Scientist: The target is a DUF2789 domain-containing protein from Saccharospirillum: MLTLQPDMKTLFEQLGLDSSPEAMEAFFGNHTLDPDEDVSEADFLSFEQRLTLARMRDEDAEWAEVVDTMETLLHKH

The starting antibody Fv, numbered sequentially along each chain, is: VH: QVQLVQSGAEVKKPGASVKVSCKGSGYTSTNYDMHWVRQAPGQRLEWIGEIDAFWGTTYYNQKFKGRVTLTVDISASTAYMELSSLRSEDTAVYYCARSDITSPDGEPRWVWGQGTLVTVSS VL: DVVMTQSPLSLPVTPGEPASISCRSSQSNLNKRRLVELNWYLQKPGQSPQLLIYGVSNRYSGVPDRFSGSGSGTDFTLKISRVEAEDVGVYYCMQYSLYTSTFGQGTKVEIK

Backbone model:
Amino acid sequence: MLTLQPDMKTLFEQLGLDSSPEAMEAFFGNHTLDPDEDVSEADFLSFEQRLTLARMRDEDAEWAEVVDTMETLLHKH
Amino acid sequence: QVQLVQSGAEVKKPGASVKVSCKGSGYTSTNYDMHWVRQAPGQRLEWIGEIDAFWGTTYYNQKFKGRVTLTVDISASTAYMELSSLRSEDTAVYYCARSDITSPDGEPRWVWGQGTLVTVSS
Amino acid sequence: DVVMTQSPLSLPVTPGEPASISCRSSQSNLNKRRLVELNWYLQKPGQSPQLLIYGVSNRYSGVPDRFSGSGSGTDFTLKISRVEAEDVGVYYCMQYSLYTSTFGQGTKVEIK
């Protein structure tokens, strides 16, 4: 893997989502996870998107932190 | 339109190795899985393994672990499958198949290569 | 490892009649982190496989609506409401998961 910056914008790009600040804000405003669900259970994400998130979490501590942040933001409603 | 083009047919002797290439075109993302699947003459599809192109992490069918190596050259948009210690029962058509998703509708994009015949005979 | 078992293995059909193909998984748990998906593929004579159904029941783009998938747990079914001559080939179910994937044995559909 080449060096990519582990941040939220890059995460959205790897999921094939619009990564502009406005799009990311809308994403978090329009989607919610129940507090006991993790992001790999999000039914508004495709199987491949959920697979990507699970693998980021398994493979790298810095990427895992970005995924954890995404999950936390989705729990906030 | 995305496409996968595989390298040409190979004839090998028992004990040799083969390396099949699978070149992609038309892709805009480097986050994808490349699966390898084989089919012996008249037989069912058999999953060999996959490589996550983003991490370079490989997952293998246990039957092939130790004999198969999957790699990706990101800059060349090419995946490789190498199978060593070939036997006559390894005679098969070998396919690559790529899965990724980049759209909000959630539909996977599954594209298959044309297949590569590997014949192992003495 | 998961074993996927299809039945029947051979299915001669008359055009215009329905067809049904069963697929059974050796493991009932497909929901650990919800990272397991069940797909159906068709391999027409002389061609590479093509995706028909993903996620148990979702038709892939361009697949006619005479194809439908259903099932849950360990039991899954592909149905063709009215078989056409172009539907001949071998149908495979596949469990696609986080770490490994497994094909069924295939069901050869042919015109009798």

All structures and binding effects here are computed predictions, and none is measured in a laboratory.

What happens in the first step, with heavy-chain N31S and F54Y?

Colleague: The pair is predicted to be harmless, so the starting design remains our template, the best so far. Heavy-chain Ser31 keeps asparagine's hydrogen bond to the backbone of target Gln14 and adds one to that of Glu13. Heavy-chain Tyr54 still touches target Leu4 and Gln14 but leaves Met56 and Trp63. Gains and losses may cancel.

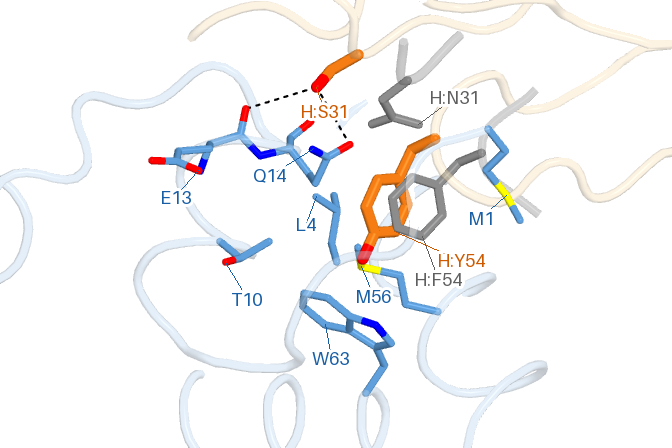
Heavy-chain N31S and F54Y near target Leu4, Glu13 and Gln14, with old side chains gray, new ones orange and target residues blue. Dashes in these pictures mark polar contacts in a single prediction; the text counts only contacts that most of the models share.

Scientist: What about heavy-chain D33F, in the first heavy-chain binding loop?

Colleague: It is predicted to be helpful and enters the template. The aspartate forms a salt bridge with target Arg55, whereas phenylalanine lies against target Glu48 and Leu51. Heavy-chain Asp52 also loses its bridge to that arginine. Covering the leucine and the glutamate's carbon chain with a ring appears to outweigh those charge pairs.

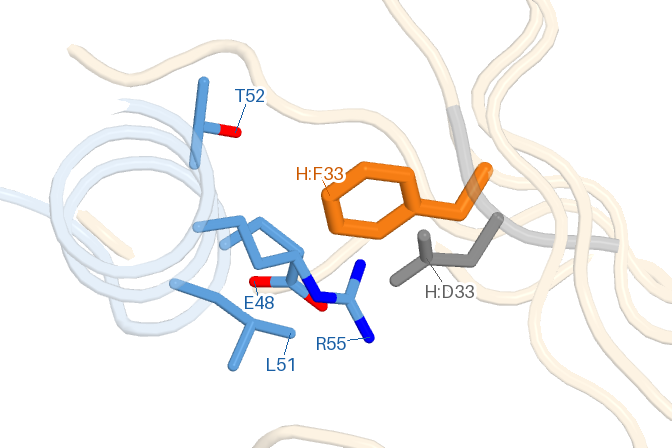
Heavy-chain D33F beside target Glu48, Leu51 and Arg55.

Scientist: How does heavy-chain S99M fare, in the third loop?

Colleague: This substitution is predicted to be harmful, so serine stays. Serine only grazes target Glu48. Methionine presses against it, while heavy-chain Phe33 loses that contact, suggesting that the two compete for space.

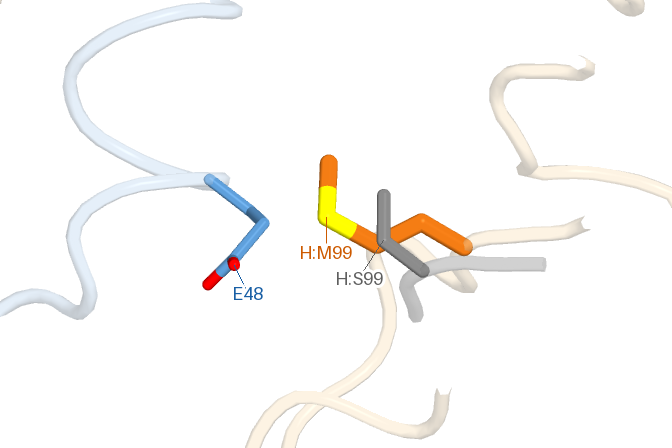
Heavy-chain S99M next to target Glu48.

Scientist: And heavy-chain T57I, in the second loop?

Colleague: The prediction is neutral, and the template stands. Isoleucine rests on target Glu59, which threonine hardly reaches, but heavy-chain Tyr59 stops packing there. One contact seems simply to replace another.

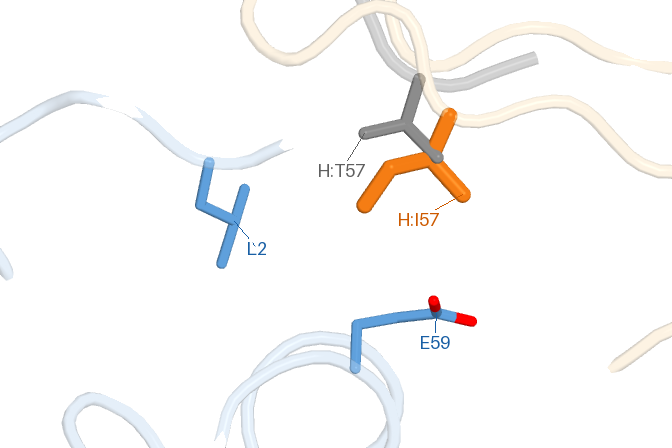
Heavy-chain T57I with target Leu2 and Glu59.

Scientist: What does heavy-chain I101T do?

Colleague: It is predicted to be harmless, but isn't kept. In the third loop, isoleucine touches target Leu15, Glu48 and Gln49, and its backbone bonds to Ser46. The smaller threonine retains only the Glu48 contact. A new hydrogen bond from light-chain Tyr96 to that glutamate may compensate.

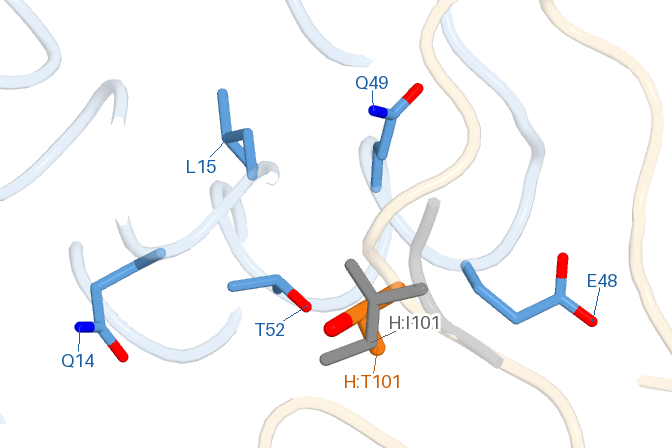
Heavy-chain I101T among target Leu15, Glu48 and Gln49.

Scientist: Suppose the next step is heavy-chain F33T.

Colleague: That is predicted to be harmful, and phenylalanine remains. Threonine hydrogen-bonds to target Arg55, but the ring's packing against target Glu48 and Leu51 disappears, and the antibody shifts its position. As with aspartate, a small polar group reaching the arginine seems a poor exchange for the ring.

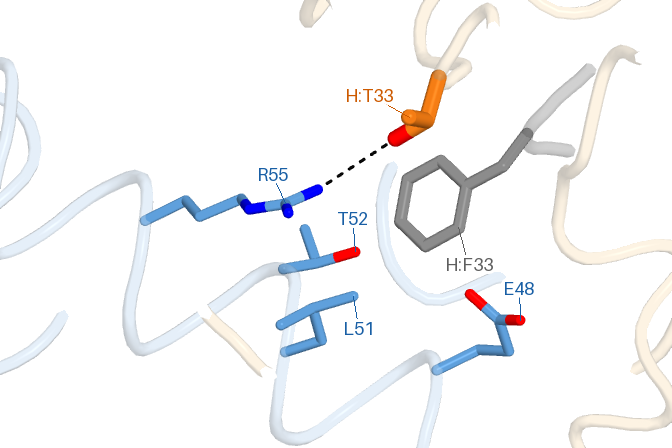
Heavy-chain F33T facing target Glu48, Leu51 and Arg55.

Scientist: How about light-chain L98V, in that chain's third loop?

Colleague: Valine is predicted to be harmful, so the template keeps leucine. Both residues touch target Leu51 and make a backbone hydrogen bond to target Arg55. Valine is shorter and branches nearer the backbone, but the contacts don't explain the decline.

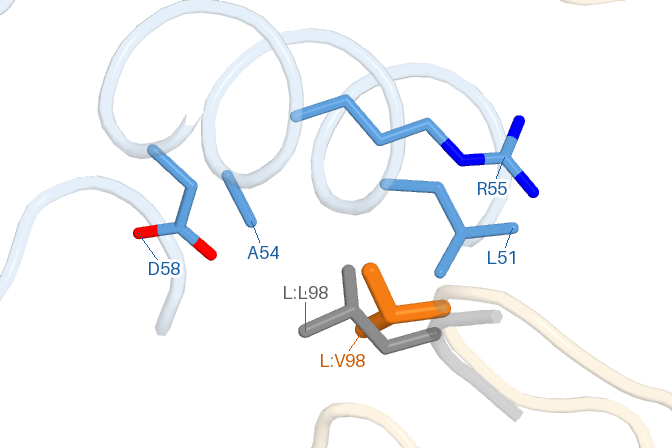
Light-chain L98V near target Leu51, Ala54 and Arg55.

Scientist: What comes of heavy-chain W55T?

Colleague: It is predicted to be harmless, leaving the template as it is. This second-loop tryptophan spreads over target Leu4, Gln14, Met56 and Trp63, while threonine meets only target Leu2. Despite its size, the tryptophan apparently contributes little overall.

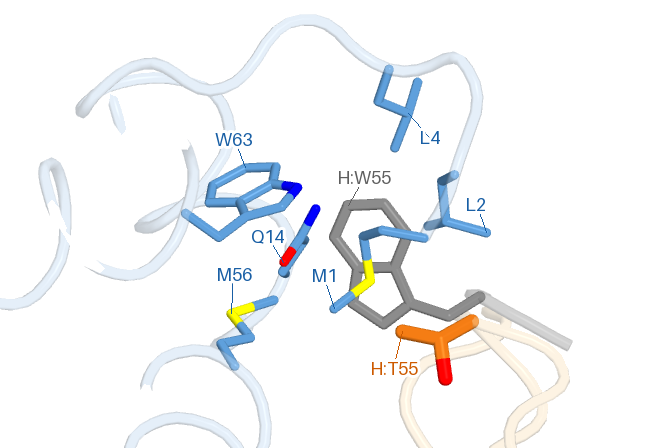
Heavy-chain W55T with target Leu2, Leu4, Gln14, Met56 and Trp63.

Scientist: And heavy-chain F33Y?

Colleague: A neutral result is predicted, so phenylalanine stays. Tyrosine trades the packing against target Glu48 and Leu51 for packing against Arg55 and hydrogen bonds to Thr52 and Arg55. Since threonine also bonds to that arginine yet fares worse, the aromatic ring is probably what matters.

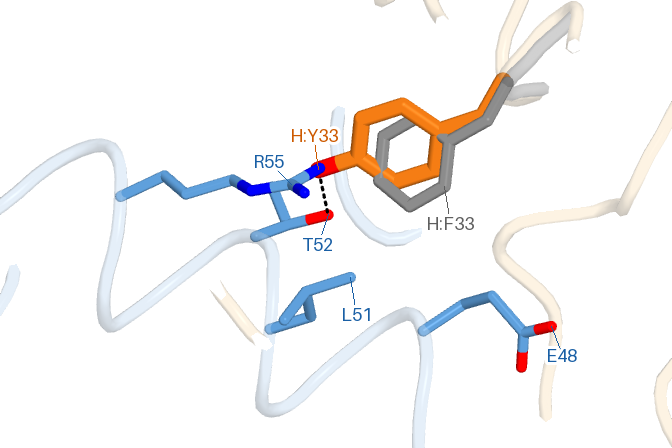
Heavy-chain F33Y amid target Glu48, Leu51, Thr52 and Arg55.

Scientist: What if heavy-chain F33I comes with light-chain Y96N?

Colleague: Together they are predicted to be harmful, and neither is kept. Heavy-chain Ile33 loses the ring's packing and merely brushes target Leu51 and Arg55. Light-chain Asn96 keeps tyrosine's contact with target Phe47 but not with Leu51. Uncovering that hydrophobic leucine may be the cost, though neither substitution can be blamed alone.

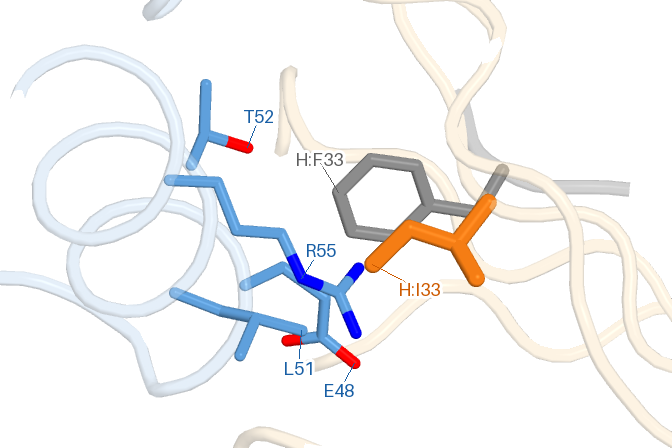
Heavy-chain F33I near target Glu48, Leu51 and Arg55.

Scientist: Where does heavy-chain F54L leave the design?

Colleague: It is predicted to be harmless, and the template is unchanged. In the second loop, leucine keeps phenylalanine's contact with target Gln14 and gives up target Leu4. A ring appears to be optional here.

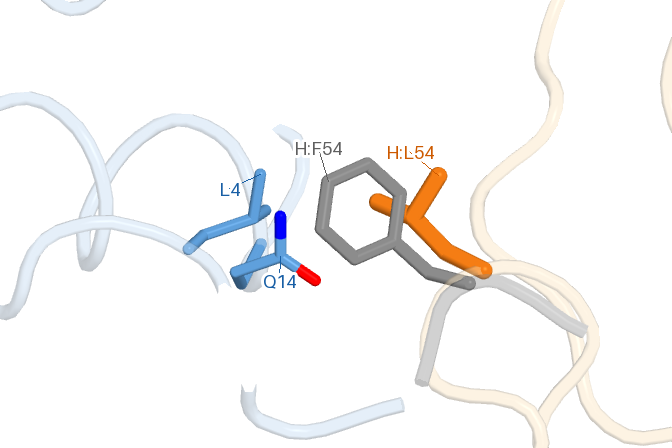
Heavy-chain F54L beside target Leu4 and Gln14.

Scientist: What about light-chain V36I, in that chain's first loop?

Colleague: This step is predicted to be neutral, so valine remains. Either side chain only skims target Phe47, and the extra carbon seems to find nothing more to cover.

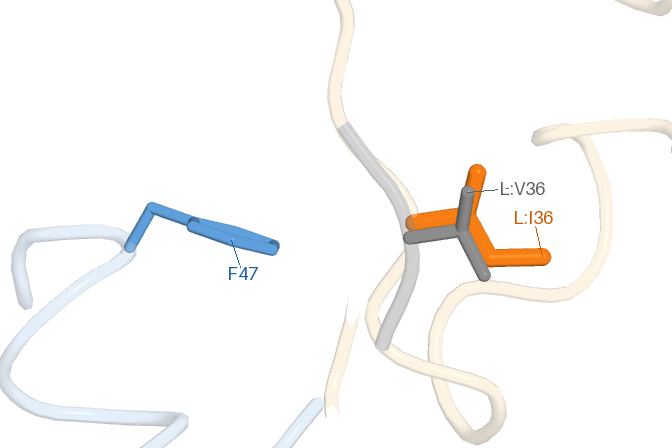
Light-chain V36I next to target Phe47.

Scientist: How does heavy-chain T102Y turn out?

Colleague: Tyrosine is predicted to be helpful and is carried forward. From the third loop, threonine touches target Gly16, while tyrosine extends across both Gly16 and Leu17. Glycine leaves the backbone accessible, which may suit a flat ring, and leucine offers a nonpolar surface. Light-chain Tyr96 also gains a hydrogen bond to target Glu48.

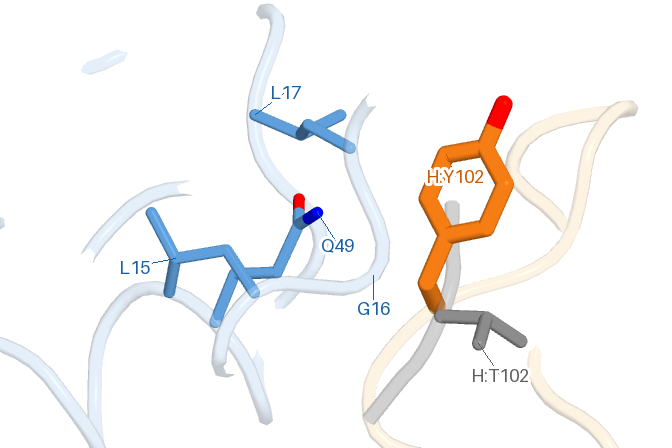
Heavy-chain T102Y by target Leu15, Gly16 and Leu17.

Scientist: And heavy-chain W55S with light-chain E37Q?

Colleague: The combination is predicted to be helpful, and both join the template. Heavy-chain Ser55 gives up tryptophan's packing against target Met1, Gln14, Met56 and Trp63, while nearby heavy-chain Asp52 gains a hydrogen bond to that glutamine. Light-chain Gln37 touches target Phe47 just as glutamate does, but removes a negative charge that sits near target Glu48 in the starting design. Reduced repulsion or a resettled heavy-chain loop could account for the gain, and this step cannot separate them.

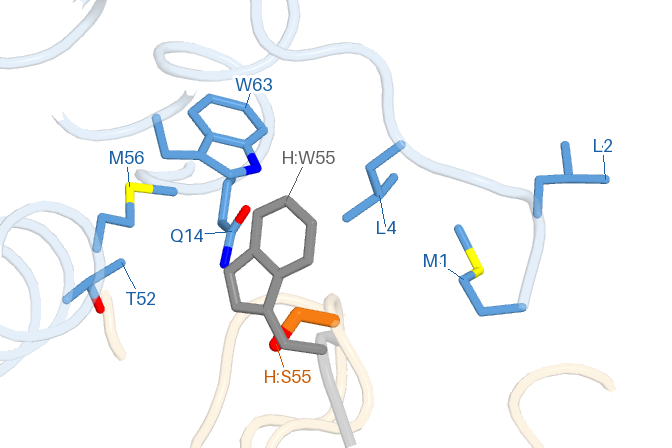
Heavy-chain W55S with target Met1, Leu4, Gln14, Met56 and Trp63.

Scientist: What is the effect of light-chain R33K?

Colleague: It is predicted to be harmless and isn't adopted. This first-loop arginine makes only glancing contact with target Ser40, Glu41 and Asp58, and lysine makes no lasting contact. The charge is preserved, and there seems little to lose.

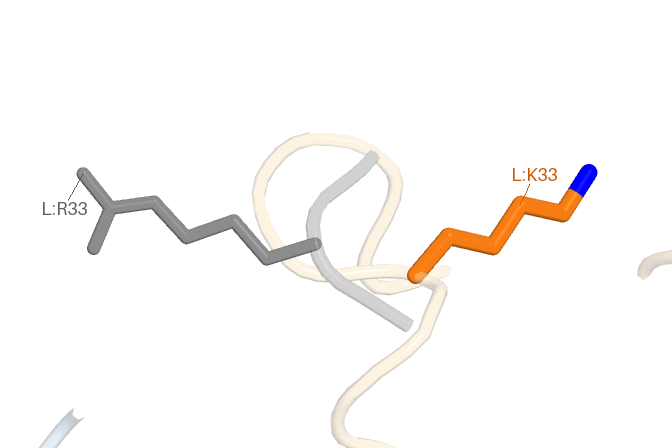
Light-chain R33K, with the old binder overlaid on the new pose and no target residue close enough to draw.

Scientist: How do heavy-chain F33R and light-chain S97K fare?

Colleague: They are predicted to be harmful as a pair, so the template holds. Heavy-chain Arg33 keeps the contact with target Leu51, forms a salt bridge with Glu48 and hydrogen-bonds to Thr52, but puts positive charge beside target Arg55. Light-chain Lys97, like serine, scarcely touches the target, though it too lies near that arginine. Repulsion and the cost of burying charge may outweigh the new bonds, with either substitution potentially responsible.

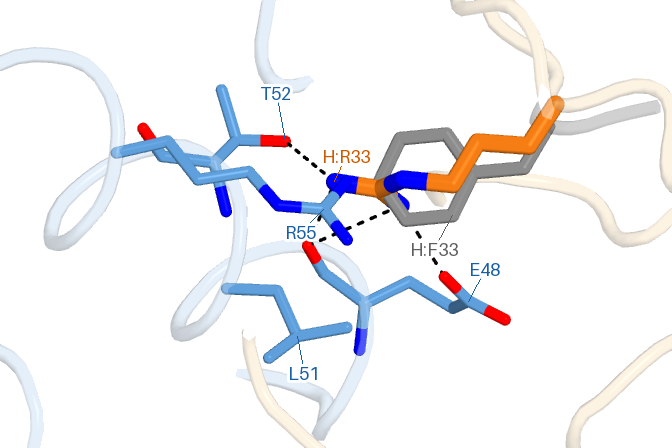
Heavy-chain F33R among target Glu48, Leu51, Thr52 and Arg55.

Scientist: What does light-chain Y99G do?

Colleague: Glycine is predicted to be harmful, and tyrosine stays. This third-loop tyrosine lies along target Arg55 and hydrogen-bonds to Asp58 and Glu59, which glycine has no side chain to reach. Light-chain Arg34 also loses its bonds to target Asp43 and Arg50, so the cost may extend to a neighboring loop.

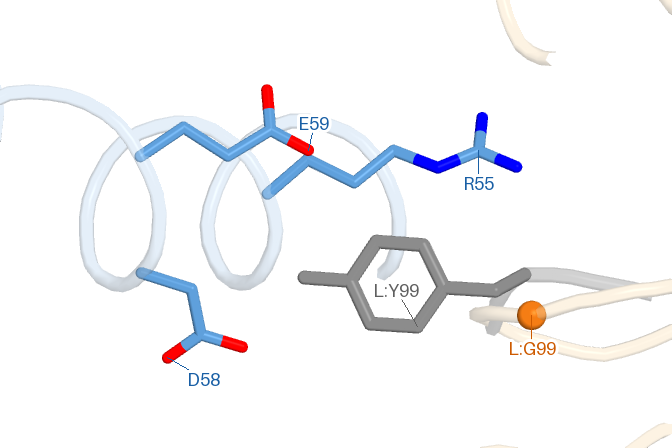
Light-chain Y99G facing target Arg55, Asp58 and Glu59.

Scientist: And heavy-chain S103Y?

Colleague: It is predicted to be helpful and becomes part of the template. This third-loop serine has no stable contact with the target. Tyrosine reaches target Ser46 and Glu48, packing against both and hydrogen-bonding to the glutamate. That added reach seems to outweigh the loss of light-chain contacts with target Asp43 and Ala54.

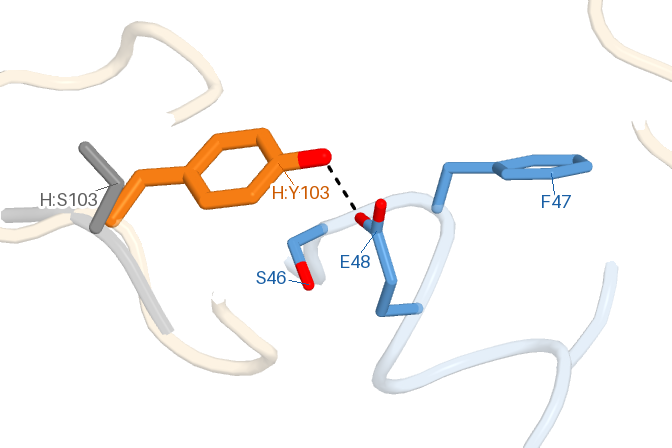
Heavy-chain S103Y beside target Ser46, Phe47 and Glu48.

Scientist: Which design is best overall?

Colleague: The one carrying heavy-chain D33F, W55S, T102Y and S103Y with light-chain E37Q. It is predicted to be far better than the start, and its interface is modelled with confidence. Its sequence is: VH: QVQLVQSGAEVKKPGASVKVSCKGSGYTSTNYFMHWVRQAPGQRLEWIGEIDAFSGTTYYNQKFKGRVTLTVDISASTAYMELSSLRSEDTAVYYCARSDIYYPDGEPRWVWGQGTLVTVSS VL: DVVMTQSPLSLPVTPGEPASISCRSSQSNLNKRRLVQLNWYLQKPGQSPQLLIYGVSNRYSGVPDRFSGSGSGTDFTLKISRVEAEDVGVYYCMQYSLYTSTFGQGTKVEIK

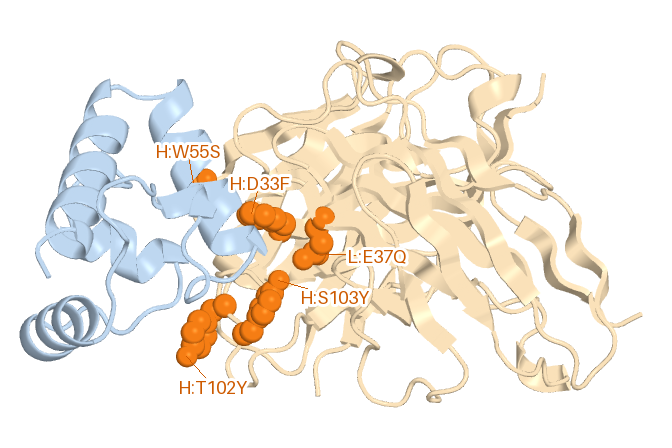
The whole final complex, with the target pale blue, the binder pale orange and side chains that differ from the start as orange spheres.

Scientist: What does this target want from a binder?

Colleague: The predictions favor aromatic side chains around the target helix bearing Glu48, Leu51 and Arg55. Heavy-chain position 33 does best with phenylalanine or tyrosine. Tyrosine also suits heavy-chain position 103, against target Ser46 and Glu48, and heavy-chain position 102, over the target loop at Gly16 and Leu17.

On the light chain, they favor keeping Leu98 against target Leu51, and Tyr99 for its combined packing and hydrogen bonding. Light-chain Tyr96 and the salt bridge from heavy-chain Glu50 to target Arg55 also support the modelled interface, though neither is varied alone. A small heavy-chain Ser55 and an uncharged light-chain Gln37 are favored as a pair, while heavy-chain positions 54, 57 and 101 tolerate the alternatives tried.

The predictions argue against aspartate or threonine at heavy-chain position 33, methionine at heavy-chain position 99, and trimming light-chain Leu98 or Tyr99. They also disfavor the paired substitutions that uncover target Leu51 or bring positive charge near target Arg55. A well-placed ring appears to be worth more here than an additional salt bridge.